# Side-chain swaps in a minibinder against a bacterial acyl-CoA thioesterase

The target is a bacterial acyl-CoA thioesterase, an enzyme that hydrolyses acyl thioesters of coenzyme A. Its site comprises a β-strand, a neighbouring helix and nearby loops.

Target sequence: MRFRHPVEVRFRDLDPMGHAHHTLPLIYFEEARAAYWREVAGRSGLEDIDYVIGEVQVRYHGRIRWPARLEVRVRVSHIGHKSIVTEYELRSAEGELLASGRIVQVMYDYRAGRSIPVPHELAERIRAFEGATGPGDPPIGAGGAS

Starting 76-residue minibinder: GLRVEVKRARYRGRPVIRTVITYDDGRTIIIEFATPIPEALRGEVAETVERVVRQAPSLEEAPRLAAEELERLARQ

A model of the two together, with the target as the first chain:
């Protein structure tokens, strides 16, 4: 996973017992996705949000401690006709896998209120970043995720 | 509406508890924990998670709320 987004666990992220909630990985994944969209996909600002969430998978492997510097690793694993599948790993500074995720983003035109095909320029930017191990071309004439 | 299913599953050979939330429009949320939940409580887990997820303001908030509830129930 080439894209890496640093995360600091905040004191306010702790539960009353002083532990970070297991649900924090989803917040960290959202932050990393926003960074990926900005830096790789060239989409920044609110008017550049061009997807809805279609599916979320999250796996919790270990506890998050405080204080800690963590890293979210991000990879687009598949580009479908109207969807983009993104995979996430939350790791400690020591490299321990704490959580993993797989999220399906469905491209969406908020003005029209409907899903749209993945724009060619978006797909090309993502493929260029991910390289040989990245997603392939969308299937011809087929729709859907994964 | 939505439906919640809780079942045993495996991820890369490790046992997990998989919670699948399916909306009427086909959207899905899947949450997997390595923390065990007693078999006898799986129905209560499904009902409780369904209630919490119905009240979630968005698809992005729903997985967080469900995971919090699953964690609470697993510690009982």
């Amino acid at each position: 996973m080439r894209f890496r987004h640093p995360v600091e666990v905040r004191f306010r992220d702790l539960d009353p017992m002083g532990h970070a909630h297991h649900t924090l990985p989803l917040i960290y994944f959202e932050e990393a996705r926003a960074a990926y969209w900005r830096e790789v996909a060239g989409r920044s600002g609110l008017e550049d949000i061009d997807y809805v969430i279609g599916e979320v998978q999250v796996r919790y492997h270990g506890r998050i401690r405080w204080p800690a510097r963590l890293e979210v690793r991000v990879r687009v694993s598949h580009i479908g006709h109207k969807s983009i599948v993104t995979e996430y790993e939350l790791r400690s500074a020591e490299g321990e896998l704490l959580a993993s995720g797989r999220i399906v983003q469905v491209m969406y035109d908020y003005r029209a209120g409907r899903s749209i095909p993945v724009p060619h320029e978006l797909a090309e930017r993502i493929r260029a970043f991910e390289g040989a191990t990245g997603p392939g071309d969308p299937p011809i004439g087929a729709g859907g995720a994964s | 509406g939505l439906r919640v299913e809780v079942k045993r599953a495996r991820y890369r050979g490790r046992p997990v508890i998989r919670t699948v939330i399916t909306y009427d429009d086909g959207r899905t949320i899947i949450i997997e924990f390595a923390t065990p939940i007693p078999e006898a409580l799986r129905g209560e887990v499904a009902e409780t998670v369904e209630r919490v997820v119905r009240q979630a303001p968005s698809l992005e908030e729903a997985p967080r709320l469900a995971a919090e509830e699953l964690e609470r129930l697993a510690r009982q």

On the target, the strand runs from Ile53 to Tyr60, the helix carries Thr23, Leu26, Ile27, Glu30 and Arg33, and the loops supply Asp15, His19 to His22 and His61. All structures and binding effects here are computed, so they are presumably reasonable estimates, but none is measured.

Every swap is in the binder. Each mutant is built on the current lead, the best design so far, and its swaps are kept only if it takes over that role.

## Alanine 34 to valine

Ala34 lies in the binder's third strand. Its contacts are unknown, because the starting design cannot be placed reliably on the target.

Due to this swap, the predicted interaction is reinforced, and the mutant becomes the current lead. A defined complex emerges, with Val34 making a backbone hydrogen bond to target Tyr60 and resting against target His61. Valine's branched side chain favors strand conformations, which probably helps the two backbones pair.

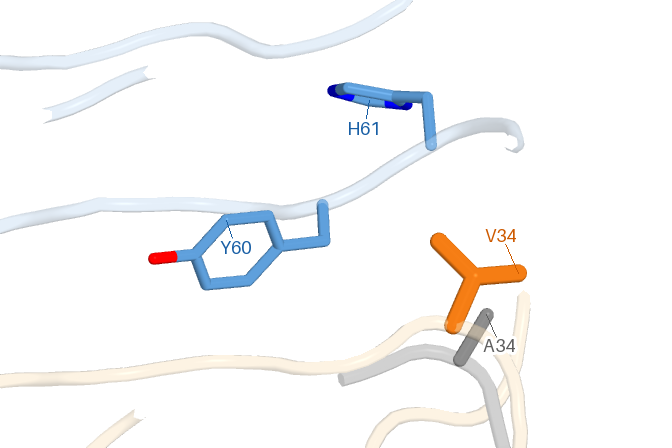
Alanine 34 to valine beside target Tyr60 and His61, with the old side chain gray, the new one orange and target residues blue. In every panel, a dashed line is a polar contact in that particular model; the discussion ignores those that don't recur across predictions.

## Valine 34 to alanine, glutamate 60 to alanine, alanine 67 to arginine

Val34 adjoins target Tyr60 and His61. In the binder's second helix, Glu60 touches target Ile53 near the like-charged target Glu30, and Ala67 meets target Tyr60.

This mutant is predicted to bind far less tightly than the current lead. No reliable complex is found. Undoing the valine could suffice to explain this, though a long arginine may also crowd the target's tyrosine.

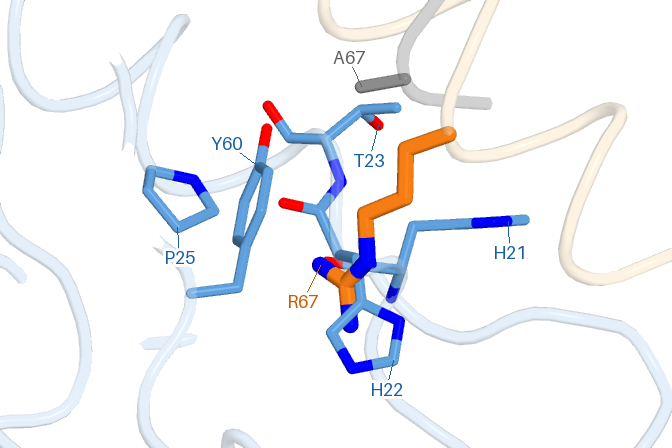
Alanine 67 to arginine, laid onto the earlier design's pose, near target His22, Thr23 and Tyr60.

## Isoleucine 29 to lysine, phenylalanine 33 to isoleucine

Both positions are in the third strand, where Ile29 grazes target Val56 and Phe33 lies against target His22 and Tyr60.

With these swaps, affinity is expected to fall sharply. The binder's placement becomes uncertain. Losing a flat ring beside two target rings is one plausible cause, and putting charge at a hydrophobic position is another.

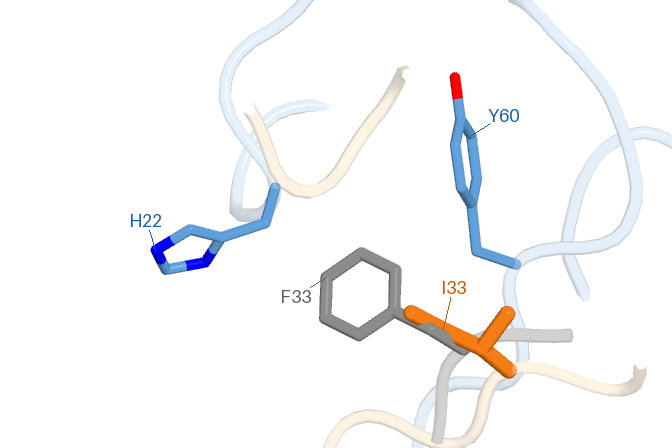
Phenylalanine 33 to isoleucine, with target His22 and Tyr60.

## Tyrosine 11 to aspartate, phenylalanine 33 to serine, alanine 67 to glutamine

Tyr11, in the first strand, covers target Arg59 and His61. Phe33 and Ala67 both touch target Tyr60, and Phe33 also reaches target His22.

Due to these swaps, the modelled interaction is severely undermined. No dependable binding mode remains. Polar groups replace largely nonpolar contact surfaces at every position, so any of them could be responsible.

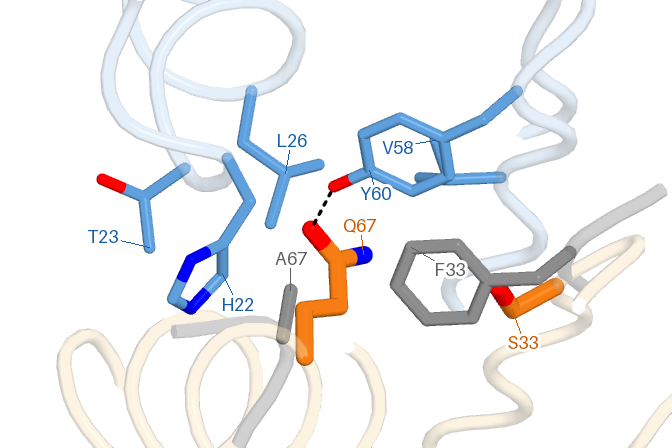
Alanine 67 to glutamine and phenylalanine 33 to serine, near target His22, Leu26, Val58 and Tyr60.

## Arginine 10 to threonine, isoleucine 17 to asparagine, proline 63 to alanine

Arg10 and Ile17, in the first and second strands, have no lasting target contact. Pro63, in the second helix, touches target Val56.

This mutant is predicted to bind far more tightly, and it becomes the current lead. Thr10 and Asn17 stay clear of the target, while Ala63 keeps the Val56 contact. Nearby, binder Leu59 now meets target Glu55 and Val56, and binder Glu60 forms a salt bridge with target Arg33. Proline cannot donate a backbone hydrogen bond, so its removal may let the helix settle better, although that swap is not tested alone.

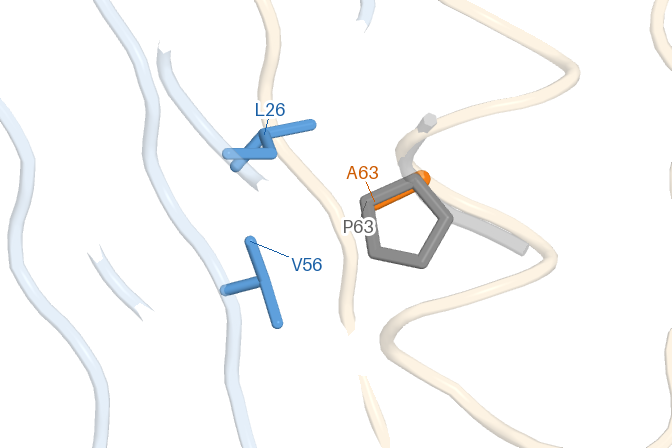
Proline 63 to alanine, with target Leu26 and Val56.

## Arginine 18 to tryptophan, isoleucine 29 to arginine, alanine 67 to asparagine

Arg18, in the second strand, touches target Ile140. Ile29 brushes target Val56, and Ala67 now sits against target His22 and Tyr60.

With these swaps, the computed affinity drops steeply. The complex is no longer well defined. Charge at position 29 and a larger polar group at 67 recur from earlier setbacks, making both suspects, but the bulky tryptophan cannot be excluded.

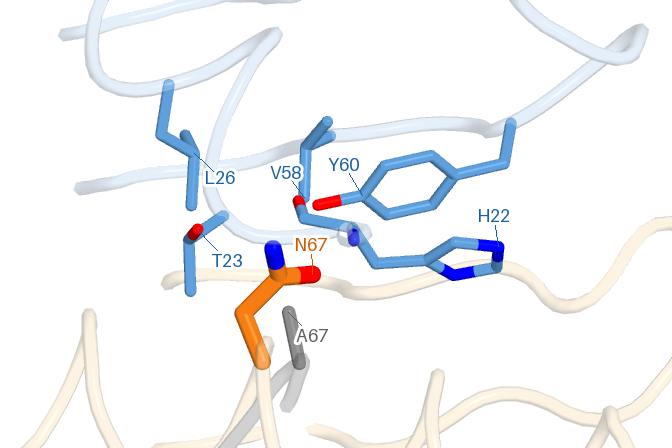
Alanine 67 to asparagine, laid onto the earlier design's pose, near target His22, Leu26 and Tyr60.

## Glutamate 39 to alanine

Glu39 sits in a binder loop, without a persistent target partner.

The swap leaves the predicted interaction essentially undisturbed, and the current lead stands. Ala39 has no partner either, so the charge here seems dispensable.

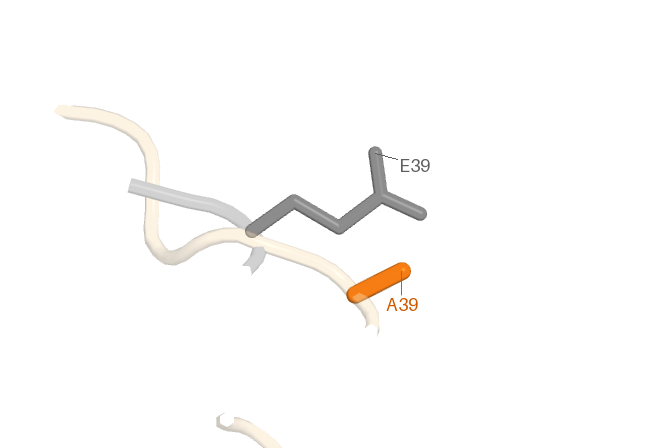
Glutamate 39 to alanine, with the old binder laid onto the new pose and no target residue near enough to draw.

## Glutamate 60 to leucine, glutamate 71 to asparagine

Glu60 pairs with target Arg33 and touches target Ile53, but lies near target Glu30. Further along the helix, Glu71 rests on target His22 and hydrogen-bonds to its backbone, close to the like-charged target Asp15.

This mutant is expected to bind about as tightly as the current lead, which is retained. Leu60 only skims target Glu30, Arg33 and Val56, while Asn71 still touches and hydrogen-bonds to His22. Relief of charge repulsion may offset the lost salt bridge.

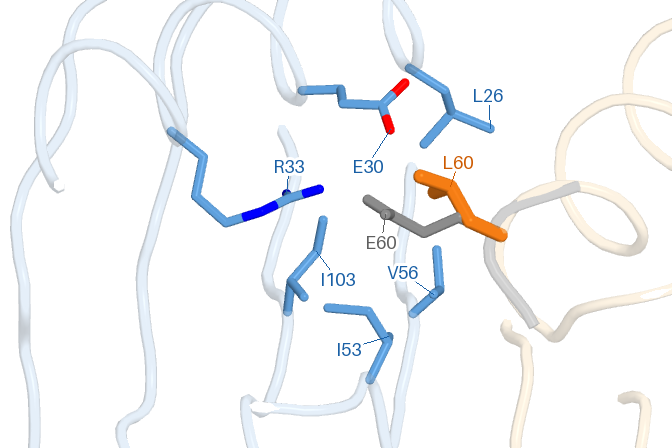
Glutamate 60 to leucine, near target Glu30, Arg33, Ile53 and Val56.

## Arginine 12 to glutamate, proline 36 to aspartate, threonine 48 to serine, proline 57 to arginine

Arg12, in a loop, forms a salt bridge with target Asp137. The loop prolines, and Thr48 in the first helix, have no regular target contact.

With these swaps, affinity is predicted to increase, and the mutant becomes the current lead. None of the new residues engages the target steadily, and the salt bridge is gone. The contacts do not explain the gain.

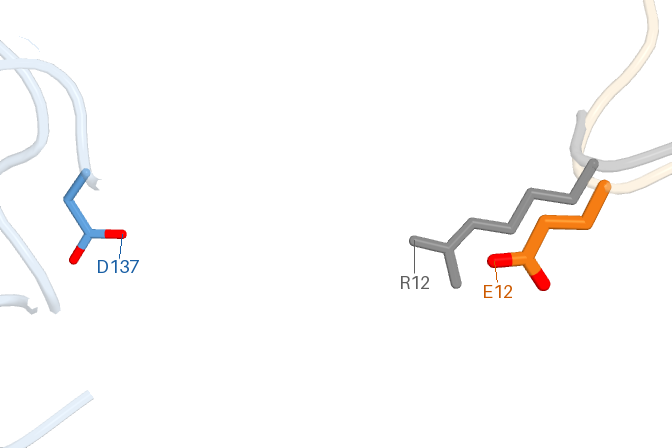
Arginine 12 to glutamate, with target Asp137.

## Arginine 27 to threonine, isoleucine 31 to phenylalanine, glutamate 32 to tyrosine

Along the third strand, Arg27 touches target Gly54, and Ile31 fits against target Val58 and Tyr60. Glu32 makes backbone hydrogen bonds to that same pair and a salt bridge to target Arg59.

Due to these swaps, the computed interaction is greatly weakened. The binder has no trustworthy position on the target. Phenylalanine may be too large for its space, and tyrosine cannot supply the salt bridge, but the effects are not separable.

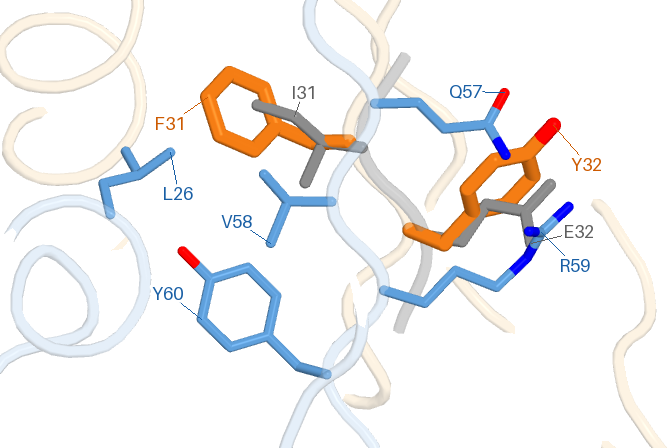
Glutamate 32 to tyrosine and isoleucine 31 to phenylalanine, near target Val58, Arg59 and Tyr60.

## Arginine 75 to lysine

Arg75, at the end of the second helix, forms a salt bridge with target Asp15 and a hydrogen bond with target His19, near the like-charged target Arg63.

Taken alone, the lysine mutant may well match the current lead in predicted affinity, and it is not adopted. Lys75 keeps only the salt bridge, and binder Val34 loses its backbone bond to target Tyr60. Neither lost hydrogen bond appears essential.

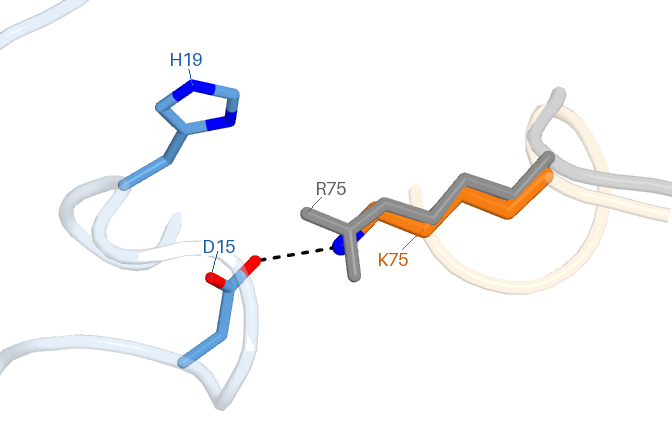
Arginine 75 to lysine, with target Asp15 and His19.

## Glutamate 32 to leucine

Glu32 pairs its backbone with target Val58 and Tyr60, while its side chain lies along target Arg59 and complements its charge.

With this swap, affinity is expected to decrease. Leu32 preserves the backbone bonds and the contact with Arg59, but not the salt bridge. Binder Val34's backbone bond also disappears, yet the preceding mutant tolerates that, so the missing charge pair is the likelier cause.

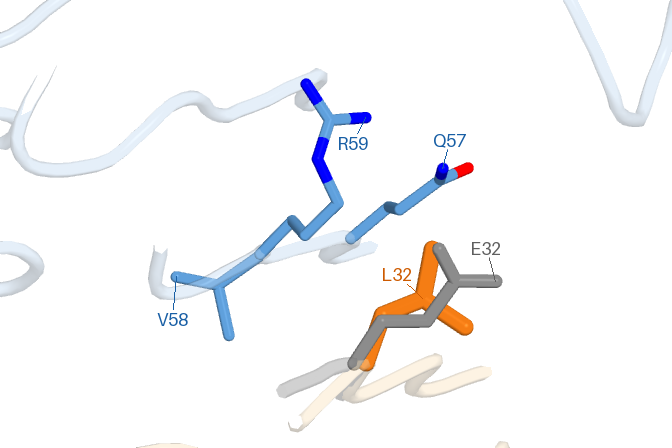
Glutamate 32 to leucine, with target Gln57, Val58 and Arg59.

## Isoleucine 30 to aspartate, arginine 75 to serine

Ile30 makes backbone hydrogen bonds with target Val56 and Val58 and touches target Gln57. Arg75 engages target Asp15 and His19.

These swaps leave the modelled interaction about the same, and the current lead stays. Asp30 keeps the isoleucine's contacts, Ser75 has no steady partner, and binder Val34's backbone bond again lapses. Position 30 seems to contribute mainly through its main chain.

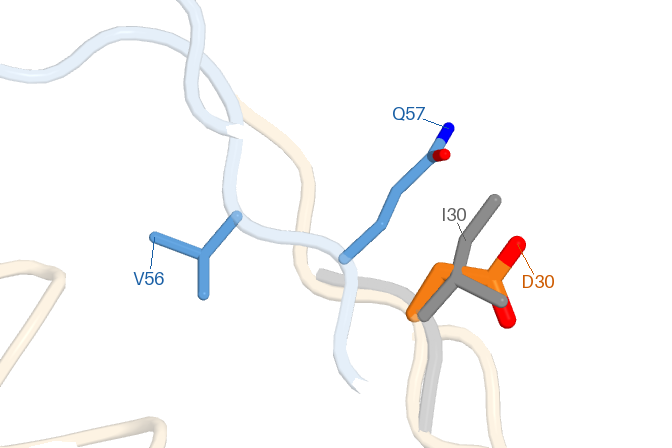
Isoleucine 30 to aspartate, with target Val56 and Gln57.

## Isoleucine 37 to asparagine, glutamate 39 to alanine

Neither Ile37 nor Glu39, both in the loop after the third strand, consistently touches the target.

This mutant is predicted to bind more tightly, and it becomes the current lead. The new residues also lack steady contacts, so the interface offers no explanation. Ala39 alone is neutral in an earlier lead, which tentatively points to Asn37 or to the combination.

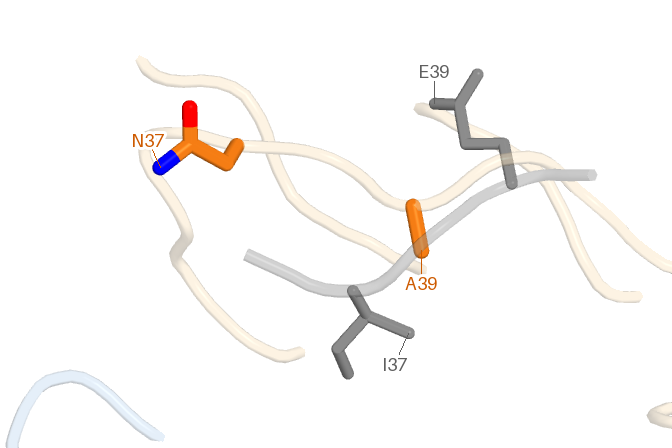
Isoleucine 37 to asparagine and glutamate 39 to alanine, with the old binder laid onto the new pose and no target residue near enough to draw.

## Arginine 75 to asparagine

In the current lead, Arg75 retains its salt bridge to target Asp15.

With this swap, the computed affinity stays about level, and the arginine is kept. Asn75 makes no lasting contact. As the serine mutant also suggests, this peripheral charge pair seems to add little, perhaps because water competes for it.

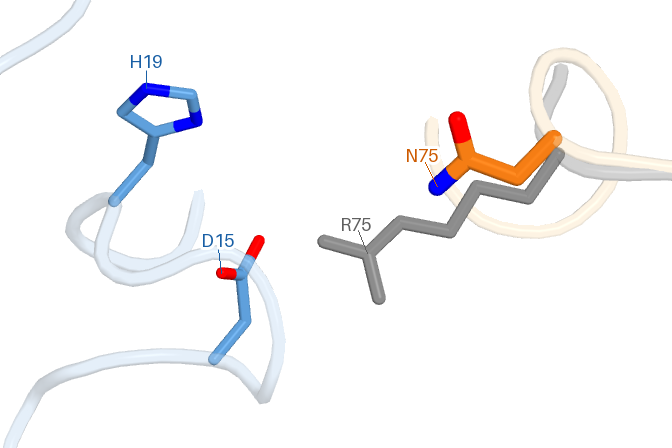
Arginine 75 to asparagine, with target Asp15 and His19.

## Phenylalanine 33 to methionine, leucine 59 to tyrosine

Phe33 lies against target His22 and Tyr60. Leu59, in the second helix, spans target Ile53 through Val56.

Due to these swaps, the predicted interaction is strongly undermined. Met33 keeps the same partners, while Tyr59 loses target Glu55 but hydrogen-bonds to the Val56 backbone. Binder Thr28 gains a hydrogen bond to target Glu55, and Val34 a contact with target Tyr60. In the helix, however, binder Glu60 and Arg64 lose contacts with target Glu30, and Ala63 leaves target Val56. The larger tyrosine may lever the helix away, though losing the phenylalanine ring could also matter.

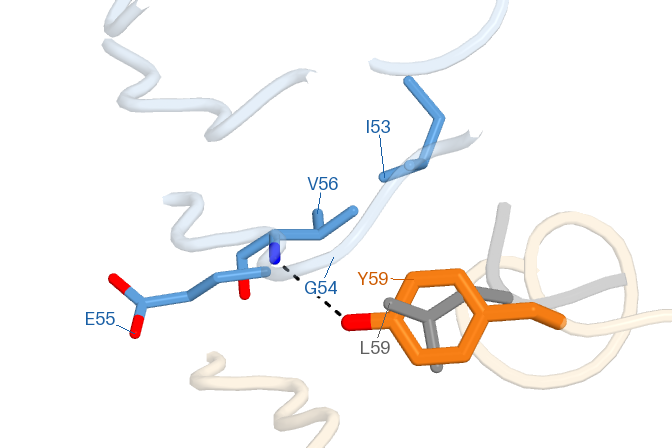
Leucine 59 to tyrosine, with target Ile53, Gly54, Glu55 and Val56.

## The resulting design

The best design overall carries Thr10, Glu12, Asn17, Val34, Asp36, Asn37, Ala39, Ser48, Arg57 and Ala63. It is predicted to bind far better than the start, through a well-defined interface.

Final sequence: GLRVEVKRATYEGRPVNRTVITYDDGRTIIIEFVTDNPAALRGEVAESVERVVRQARSLEEAARLAAEELERLARQ

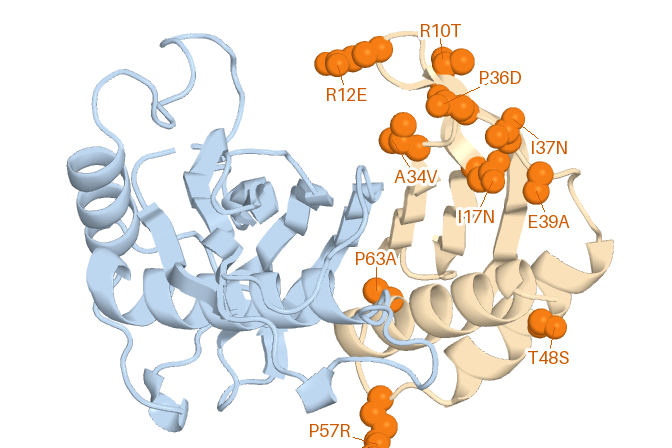
The whole final complex, with the target pale blue, the binder pale orange and side chains that differ from the start as orange spheres.

## What the target asks of a binder

The predictions favor a binder that extends the target's sheet, with binder positions 28, 30, 32 and 34 hydrogen-bonding to the backbone of target Gly54, Val56, Val58 and Tyr60. Single swaps support valine over alanine at 34, and glutamate over leucine at 32, opposite target Arg59.

Evidence for the surrounding surface comes from combined swaps and is less certain. It favors hydrophobic Ile29 and Ile31, aromatic Phe33 against target His22 and Tyr60, and Tyr11 over target Arg59 and His61. The binder's second helix appears to fit best with Leu59 and small alanines at 63 and 67, while its Arg64 lies across the target helix and pairs with target Glu30. Binder positions 30, 39, 60, 71 and 75 tolerate the changes tested in the neutral mutants, and residues away from the interface can still matter.

The predictions argue against removing the negative charge at binder position 32 and, more tentatively, against charge at 29, loss of the ring at 33, proline at 63 and extra bulk at 31, 59 or 67.